The target is an AMP-binding enzyme from Nocardioides, or possibly one domain of it. Its site consists of helical surface and neighbouring loops, addressed here by a 92-residue minibinder. All structures and binding outcomes come from computation, not measurement.

Target sequence: MSLARSLDLGASLVPTAPCLVTDATTLSYAETQGLSRSVEASLRAYQVGAEDTVGLLSANDPSALTCIFGASRAGAAWTMIDPVEASVAELAEELADCSVLIFRTAEAECVRQLQPLLPRLRTMVCLDGHADGALGWGQFLTAGFTGATAMPPGPPPAADGLLAADQAVFLALRPLSPETAARWEPVLARGGRIVVGRREQASAVSALRVRQG

Starting binder, the first lead: MSREEQIEQNRKTVELARKVLEEYKRIFEERPGLSLPEIGLYLLSLLLRMKIFLKDEKENMAEEDIEELKRLIEEAKRYIKKVEEAEEEERR

Co-folded model of the target and the binder:
């Protein structure tokens, strides 16, 4: 099961329920789904597909996460790296294959140094402002304005035995990786919520479990 | 990119948003073959993109383009409501 498929299953069950939750922002399942389809369309407009990698210099920010869902829909690889934990040289190694780099203004100087080290980089997106050589978030999301049938048809079928699980909470303490995505998928598929937490809460492993109530 | 170039690019983006909305409206009203949930998802996706674009770019937009985009946002909300009402009618 993919992240995008899990999101679609959750959205079919509980479209108005919280999906991505931070202290400042809550995105419903429908909102997350709609934004991720917008990201998919924009990535395709920039020729991003199965042979490409989308790099995110961010922690689990909701906008960055919708870009991961969108990359999943487009069939692209993705990686998310917290820039606080790495040098420019380390980032260049981890992001060497990326065609798209997504970041926030706080990382603009790091990105300026990083850009000439990334041989496949074609497109940069800044999520919260303007940076030289990067598209703004709003500009990026509108690049994929296309005709009516750009997206796959139909809501996903209701999965037999899946129940909406308003008690299901996943505390996301580390940047999403392909390995940890498998832990998100059952929560999303059942309409649970992903709560973005602080890194020093790593001892809160019990908060990562489904709470029955 | 100069501010003038950004304003012109943003004007073109508002015109594209208008065209997409008119297409989705026509699909809802005239064209068989898409389910109401699909049409609803397309309209919601467009609405969210327009709202984010307005928030992010309004200081680099001409006043008439800001007003047009606000009109498009309200129209999309109205059509989302129409789709929701049509979905409810089908369940009866």
């Amino acid at each position: 099961m993919s992240l995008a498929r899990s999101l679609d299953l959750g959205a079919s069950l509980v479209p108005t329920a919280p999906c991505l939750v931070t202290d400042a922002t809550t995105l419903s399942y429908a909102e997350t789904q709609g934004l991720s389809r917008s990201v998919e369309a924009s990535l395709r407009a920039y020729q991003v597909g199965a042979e490409d990698t989308v790099g995110l210099l961010s922690a689990n920010d909701p906008s960055a996460l919708t870009c991961i869902f969108g990359a999943s829909r487009a069939g692209a690889a993705w990686t998310m790296i917290d820039p606080v934990e790495a040098s420019v040289a380390e980032l260049a190694e981890e992001l060497a294959d990326c065609s798209v780099l997504i970041f926030r203004t706080a990382e603009a100087e790091c990105v300026r140094q990083l850009q000439p080290l990334l041989p496949r980089l074609r497109t940069m997106v800044c999520l919260d402002g303007h940076a030289d050589g990067a598209l703004g978030w709003g500009q990026f999301l509108t690049a994929g304005f296309t005709g009516a049938t750009a997206m796959p048809p139909g809501p996903p079928p209701a999965a037999d035995g899946l129940l909406a699980a308003d008690q299901a909470v996943f505390l996301a303490l580390r940047p999403l990786s392909p390995e940890t995505a498998a832990r998100w998928e059952p929560v999303l598929a059942r309409g649970g919520r992903i709560v973005v937490g602080r890194r020093e809460q790593a001892s809160a492993v019990s908060a990562l479990r489904v709470r029955q109530g | 990119m100069s501010r003038e170039e950004q304003i012109e690019q943003n004007r073109k983006t508002v015109e594209l948003a208008r065209k997409v909305l008119e297409e989705y409206k026509r699909i809802f009203e005239e064209r068989p073959g898409l389910s109401l949930p699909e049409i609803g998802l397309y309209l919601l996706s467009l609405l969210l993109r327009m709202k984010i674009f307005l928030k992010d770019e309004k200081e680099n937009m001409a006043e008439e383009d800001i007003e047009e985009l606000k009109r498009l946002i309200e129209e999309a909300k109205r059509y989302i409501k129409k789709v929701e009402e049509a979905e409810e009618e089908e369940r009866r």

I'm curious: do Leu16Lys and Ile52Ala leave the target bound more firmly than the starting binder does?

Prediction: No, far less firmly, so both are dropped. Binder Leu16, in helix 1, lies against target Phe145, while Ile52, in helix 2, covers target Trp137 and Leu141. The variant has no reliable pose. Adding charge at one greasy patch and removing bulk at another could each be responsible.

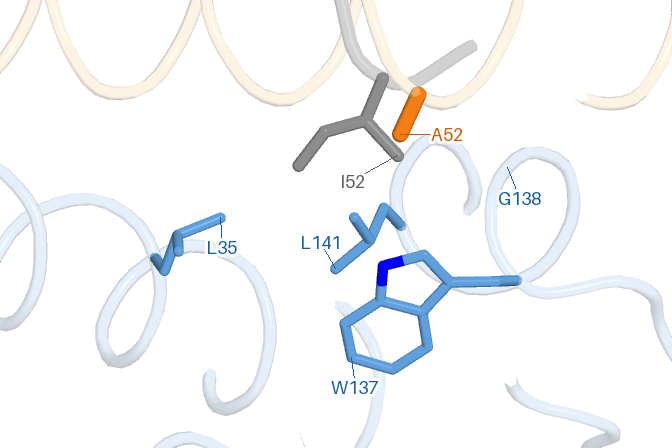
Ile52Ala beside target Leu35, Trp137 and Leu141, with the old side chain gray, the new one orange and the target blue. Each close-up shows one of several predicted models, with close polar atoms joined by dashes; the text counts only contacts that most of the models share.

Do Gln6Met and Val20Lys make this a better binder?

Prediction: Yes, they do, and this becomes the current lead. In helix 1, Val20 only grazes target Phe145, whereas the longer lysine rests on the ring and hydrogen-bonds to the target's Gly147 backbone. Position 6 stays marginal, making lysine the likelier contributor, though this step does not isolate it.

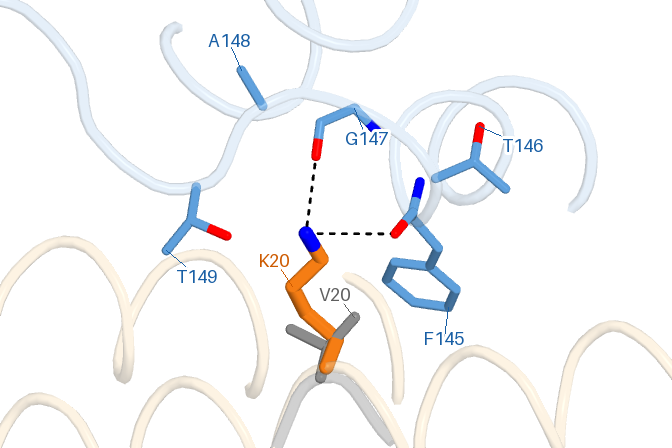
Val20Lys with target Phe145 and Gly147.

Are Tyr42Gln and Leu48Phe bad news for binding?

Prediction: Yes, binding suffers badly, and the lead stands. Both sit in helix 2, where position 42 touches the target only lightly either way. Phe48 keeps leucine's contacts with target Glu31 and Leu35 and adds Gly34, but binder Arg49 loses its hydrogen bond to target Ser38, and binder Phe53 leaves target Gly138. The bulky ring may shift the helix.

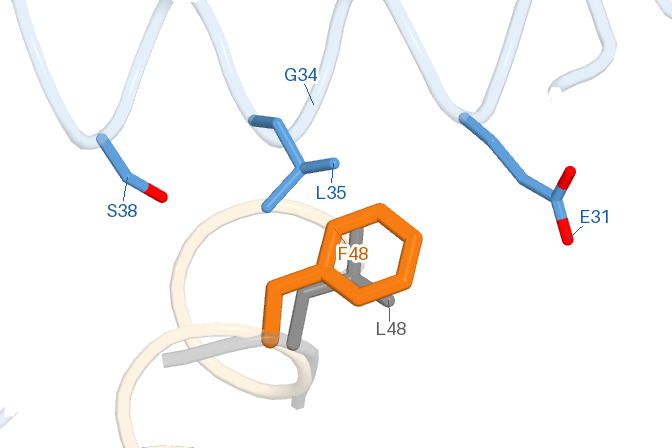
Leu48Phe with target Glu31, Gly34 and Leu35.

Could you tell me whether Leu41Gln improves affinity for the target?

Prediction: No, affinity drops, so leucine stays. In helix 2, Leu41 nestles against target Gln33 and Arg37. Glutamine adds a hydrogen bond to Gln33 but gives up Arg37. Nonpolar contact with these long side chains seems worth more than the new bond.

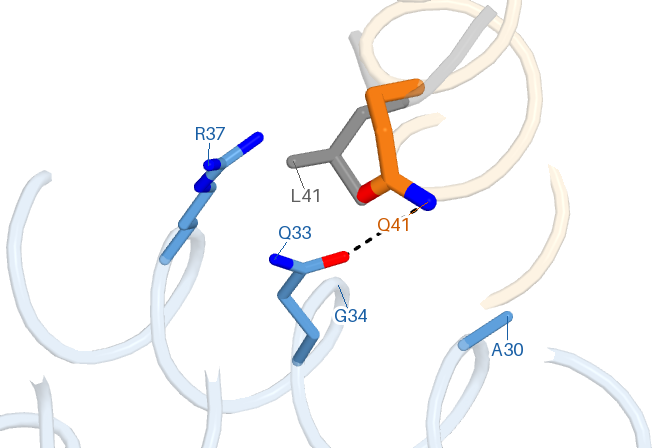
Leu41Gln with target Gln33 and Arg37.

Does Ala17Gly make the binder–target association less stable?

Prediction: No, it becomes more stable, and Gly17 joins the current lead. Removing this helix 1 methyl group reduces contact with target Phe145 to a graze. Glycine also tends to weaken helices, so neither contacts nor general chemistry readily explain the gain.

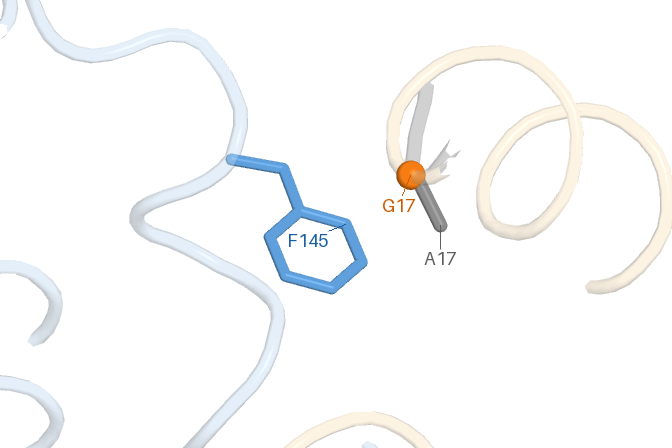
Ala17Gly with target Phe145.

In what direction, if any, would Leu16Gln and Glu23Asn move binding?

Prediction: Downward, so neither is kept. Gln16 retains target Phe145 but loses leucine's contact with Thr146. Further along helix 1, the shorter Asn23 lacks glutamate's hydrogen bond to target Thr149, and binder Lys20 loses its bond to target Gly147. Weaker attachment to this loop is a plausible cause.

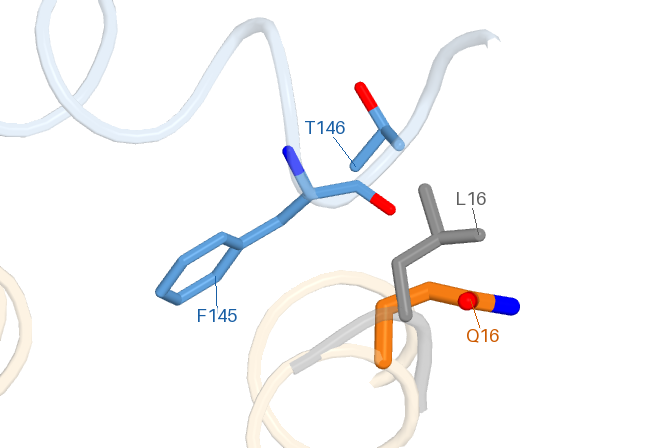
Leu16Gln with target Phe145 and Thr146.

Do Ser45Thr and Leu48Phe leave the target bound more firmly than the current lead does?

Prediction: No, far less firmly, and both are discarded. Binder Ser45, in helix 2, sits against target Gly34, hydrogen-bonding to its backbone and to Ser38. No dependable pose emerges for the variant. Threonine's extra methyl may crowd this close fit, but Phe48 also features in an earlier large loss, so the blame is uncertain.

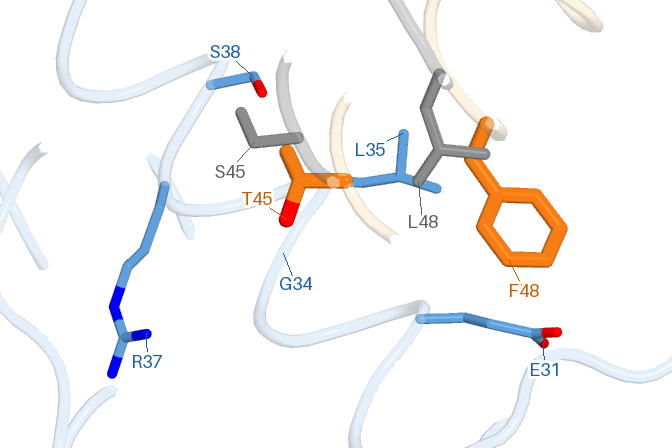
Ser45Thr and Leu48Phe with target Gly34, Leu35 and Ser38.

Do Gln9Arg and Tyr42Arg make this a better binder?

Prediction: Yes, they do, and both are carried forward. In helix 1, Arg9 reaches target Gln139, where glutamine has no lasting contact. Arg42 gives up the contacts tyrosine makes in the lead with target Thr149, Ala150 and Pro152, and approaches the like-charged target Arg37. Meanwhile binder Glu38 forms a salt bridge with Arg37, which may offset the repulsion. Neither substitution can claim the gain alone.

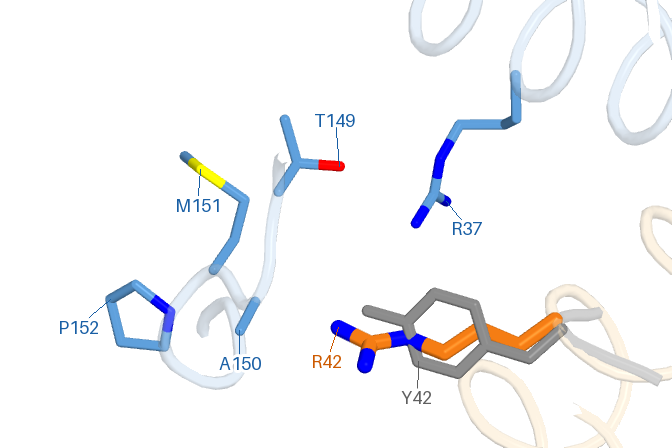
Tyr42Arg with target Arg37, Thr149, Ala150 and Pro152.

Is Leu41Val bad news for binding?

Prediction: No, it is neutral news, and the lead keeps leucine. Valine still lies against target Gln33 and Arg37. Together with the glutamine result, this suggests that nonpolar character matters more here than length.

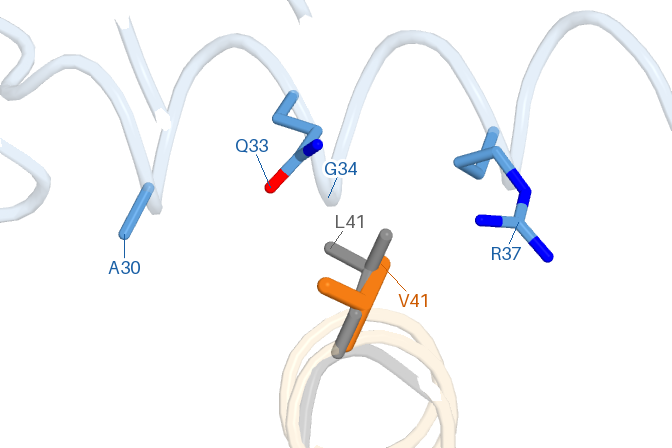
Leu41Val with target Gln33 and Arg37.

Could you tell me whether Leu16Ala and Tyr24Glu improve affinity?

Prediction: No, affinity is about steady, and neither is adopted. Alanine still touches target Phe145, and binder Met50 now meets that ring too, perhaps compensating for the lost bulk. Position 24, in helix 1, makes no lasting target contact either way.

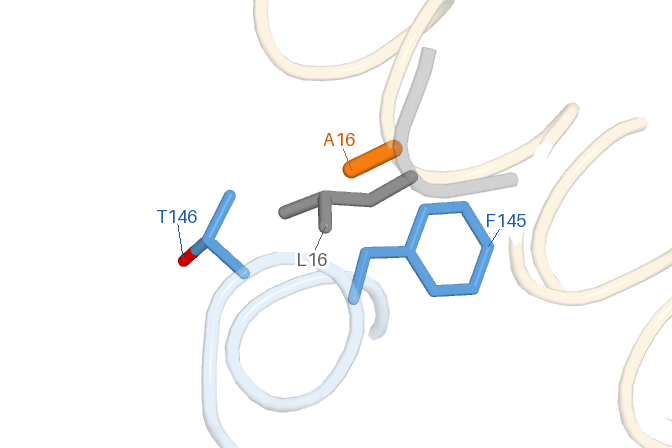
Leu16Ala with target Phe145 and Thr146.

Do Leu48Asp and Ile52Thr make the association less stable?

Prediction: Yes, much less stable, so the lead is unchanged. Binder Leu48 covers target Glu31 and Leu35, and Ile52 covers target Trp137 and Leu141. The variant cannot be placed with confidence. Aspartate would probably repel Glu31, while threonine would offer less hydrophobic surface to the tryptophan.

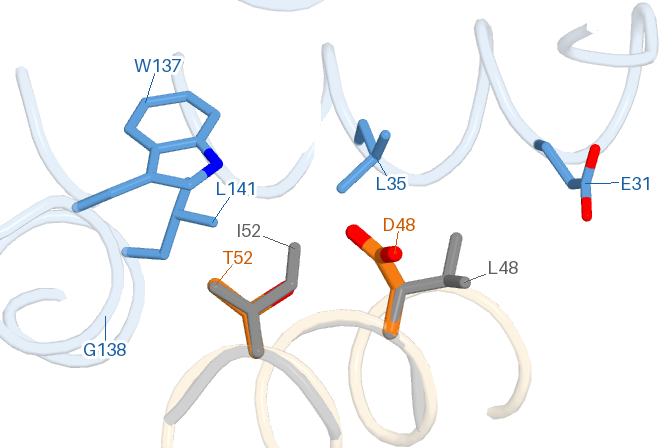
Leu48Asp and Ile52Thr, overlaid on the earlier design's pose, with target Glu31, Leu35, Trp137 and Leu141.

In what direction, if any, would Pro32Glu and Glu38Ala move binding?

Prediction: Downward, and both are set aside. Alanine removes the salt bridge from helix 2 to target Arg37, the likeliest cause. Position 32 lies in a binder loop without steady target contact, although replacing its proline could affect the fold.

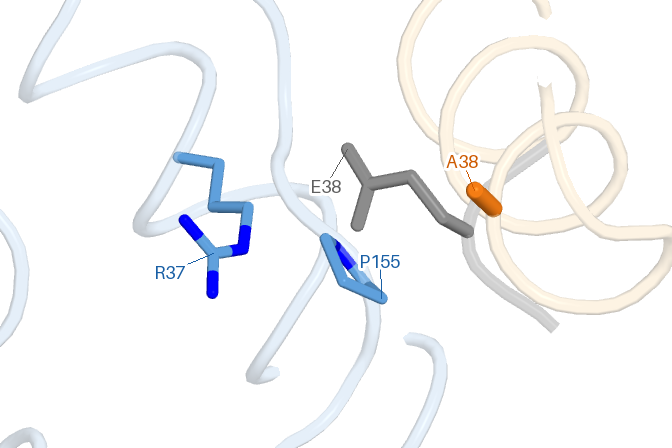
Glu38Ala with target Arg37 and Pro155.

I'm curious: do Gly17Lys and Leu41Arg leave the target bound more firmly than the current lead does?

Prediction: No, far less firmly, so neither stays. With no trustworthy pose, the reasons are inferred from the lead. Lysine may crowd target Phe145, which even glycine brushes, and arginine puts positive charge where leucine meets target Arg37.

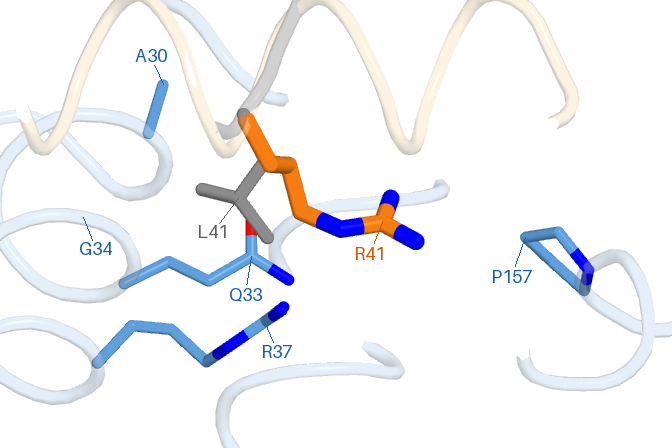
Leu41Arg, overlaid on the earlier design's pose, with target Gln33 and Arg37.

Do Glu38Tyr and Arg49Tyr make this a better binder?

Prediction: No, a much worse one, and the lead holds. Tyr38 trades the salt bridge to target Arg37 for contacts with Ala150 and Pro152. Tyr49, in helix 2, keeps target Leu141 and Phe145 but hydrogen-bonds to Thr142 instead of Ser38. Binder Thr13 also loses target Thr142 and Phe145. The new ring contacts apparently cannot replace those they displace.

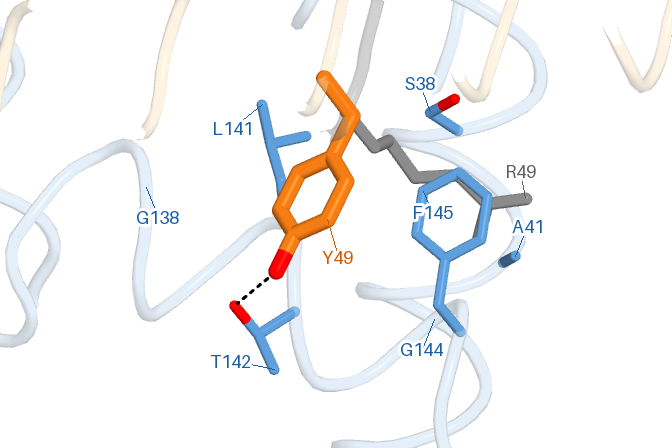
Arg49Tyr with target Ser38, Leu141, Thr142 and Phe145.

Are Arg9Leu and Asp56Val bad news for binding?

Prediction: Yes, binding suffers heavily, and both are dropped. Leu9 preserves contact with target Gln139. Valine, however, cannot make the hydrogen bond from Asp56, in helix 2, to the target's Gly138 backbone, and merely skims target Leu127 and Trp137. Binder Phe53 and Glu57 also lose target Thr142 and Gln139, respectively, suggesting that aspartate anchors this end of the helix.

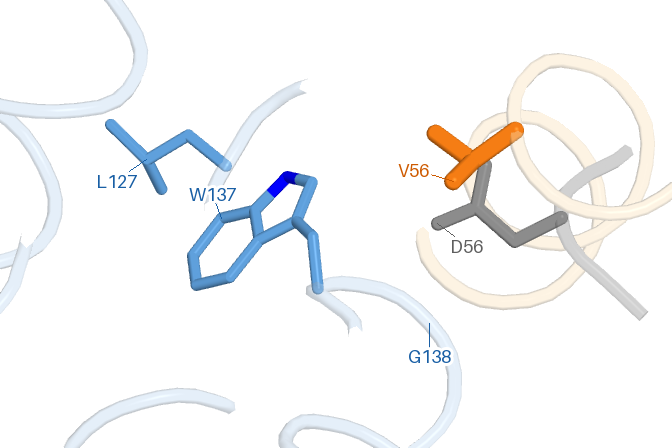
Asp56Val with target Leu127, Trp137 and Gly138.

Could you tell me whether Arg49Ser and Asn60Tyr improve affinity?

Prediction: Yes, affinity improves, and both enter the current lead. Serine preserves arginine's hydrogen bond to target Ser38 and its contacts with Leu141 and Phe145, perhaps leaving room for binder Met50, which now touches Phe145. In a binder loop, Tyr60 rests against target His130, where asparagine has no steady partner. Either substitution could supply the gain.

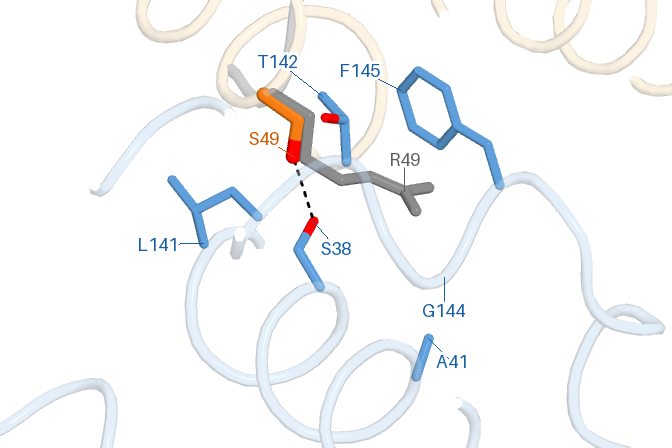
Arg49Ser with target Ser38, Leu141 and Phe145.

This lead is the best design overall, with a confidently modelled interface and far better predicted binding than the start. It carries Gln6Met, Gln9Arg, Ala17Gly, Val20Lys, Tyr42Arg, Arg49Ser and Asn60Tyr. In this model, binder Arg42 touches target Thr149 and hydrogen-bonds to the Ala150 backbone while remaining near Arg37.

Final sequence: MSREEMIERNRKTVELGRKKLEEYKRIFEERPGLSLPEIGLRLLSLLLSMKIFLKDEKEYMAEEDIEELKRLIEEAKRYIKKVEEAEEEERR

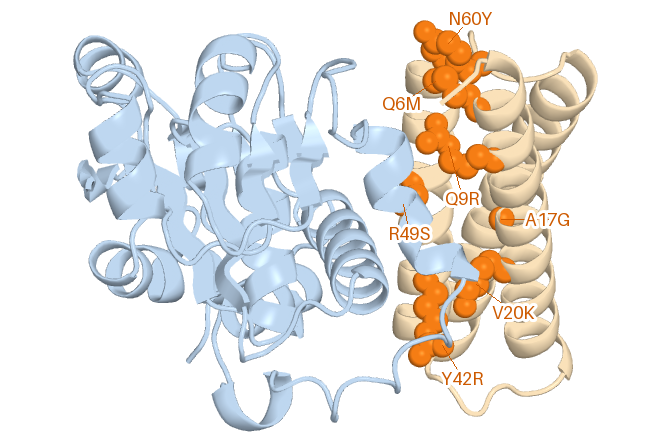
The final complex, with the target pale blue, the binder pale orange and side chains that differ from the start as orange spheres.

The predictions favor a binder whose helix 2 carries most of the interface. Its nonpolar anchors are leucine or valine at 41, against target Gln33 and Arg37; Leu48, against target Glu31 and Leu35; and Ile52, against target Trp137 and Leu141. Both helices surround target Phe145, using binder Thr13, Leu16, Lys20, Leu46, Ser49 and Met50, with glycine preferred to alanine at 17.

The favored polar contacts join binder Glu38 to target Arg37, binder Ser45 and Ser49 to target Ser38, and binder Asp56 to the target's Gly138 backbone. At the edges, binder Lys20 and Glu23 hold target Gly147 and Thr149, and binder Tyr60 reaches target His130.

The predictions discourage polar side chains at 41, aromatic or acidic ones at 48, smaller ones at 52, extra bulk at 17 or 45, tyrosine at 49, and removing the acids at 38 and 56. Most of these cautions come from paired substitutions, so individual blame remains an inference.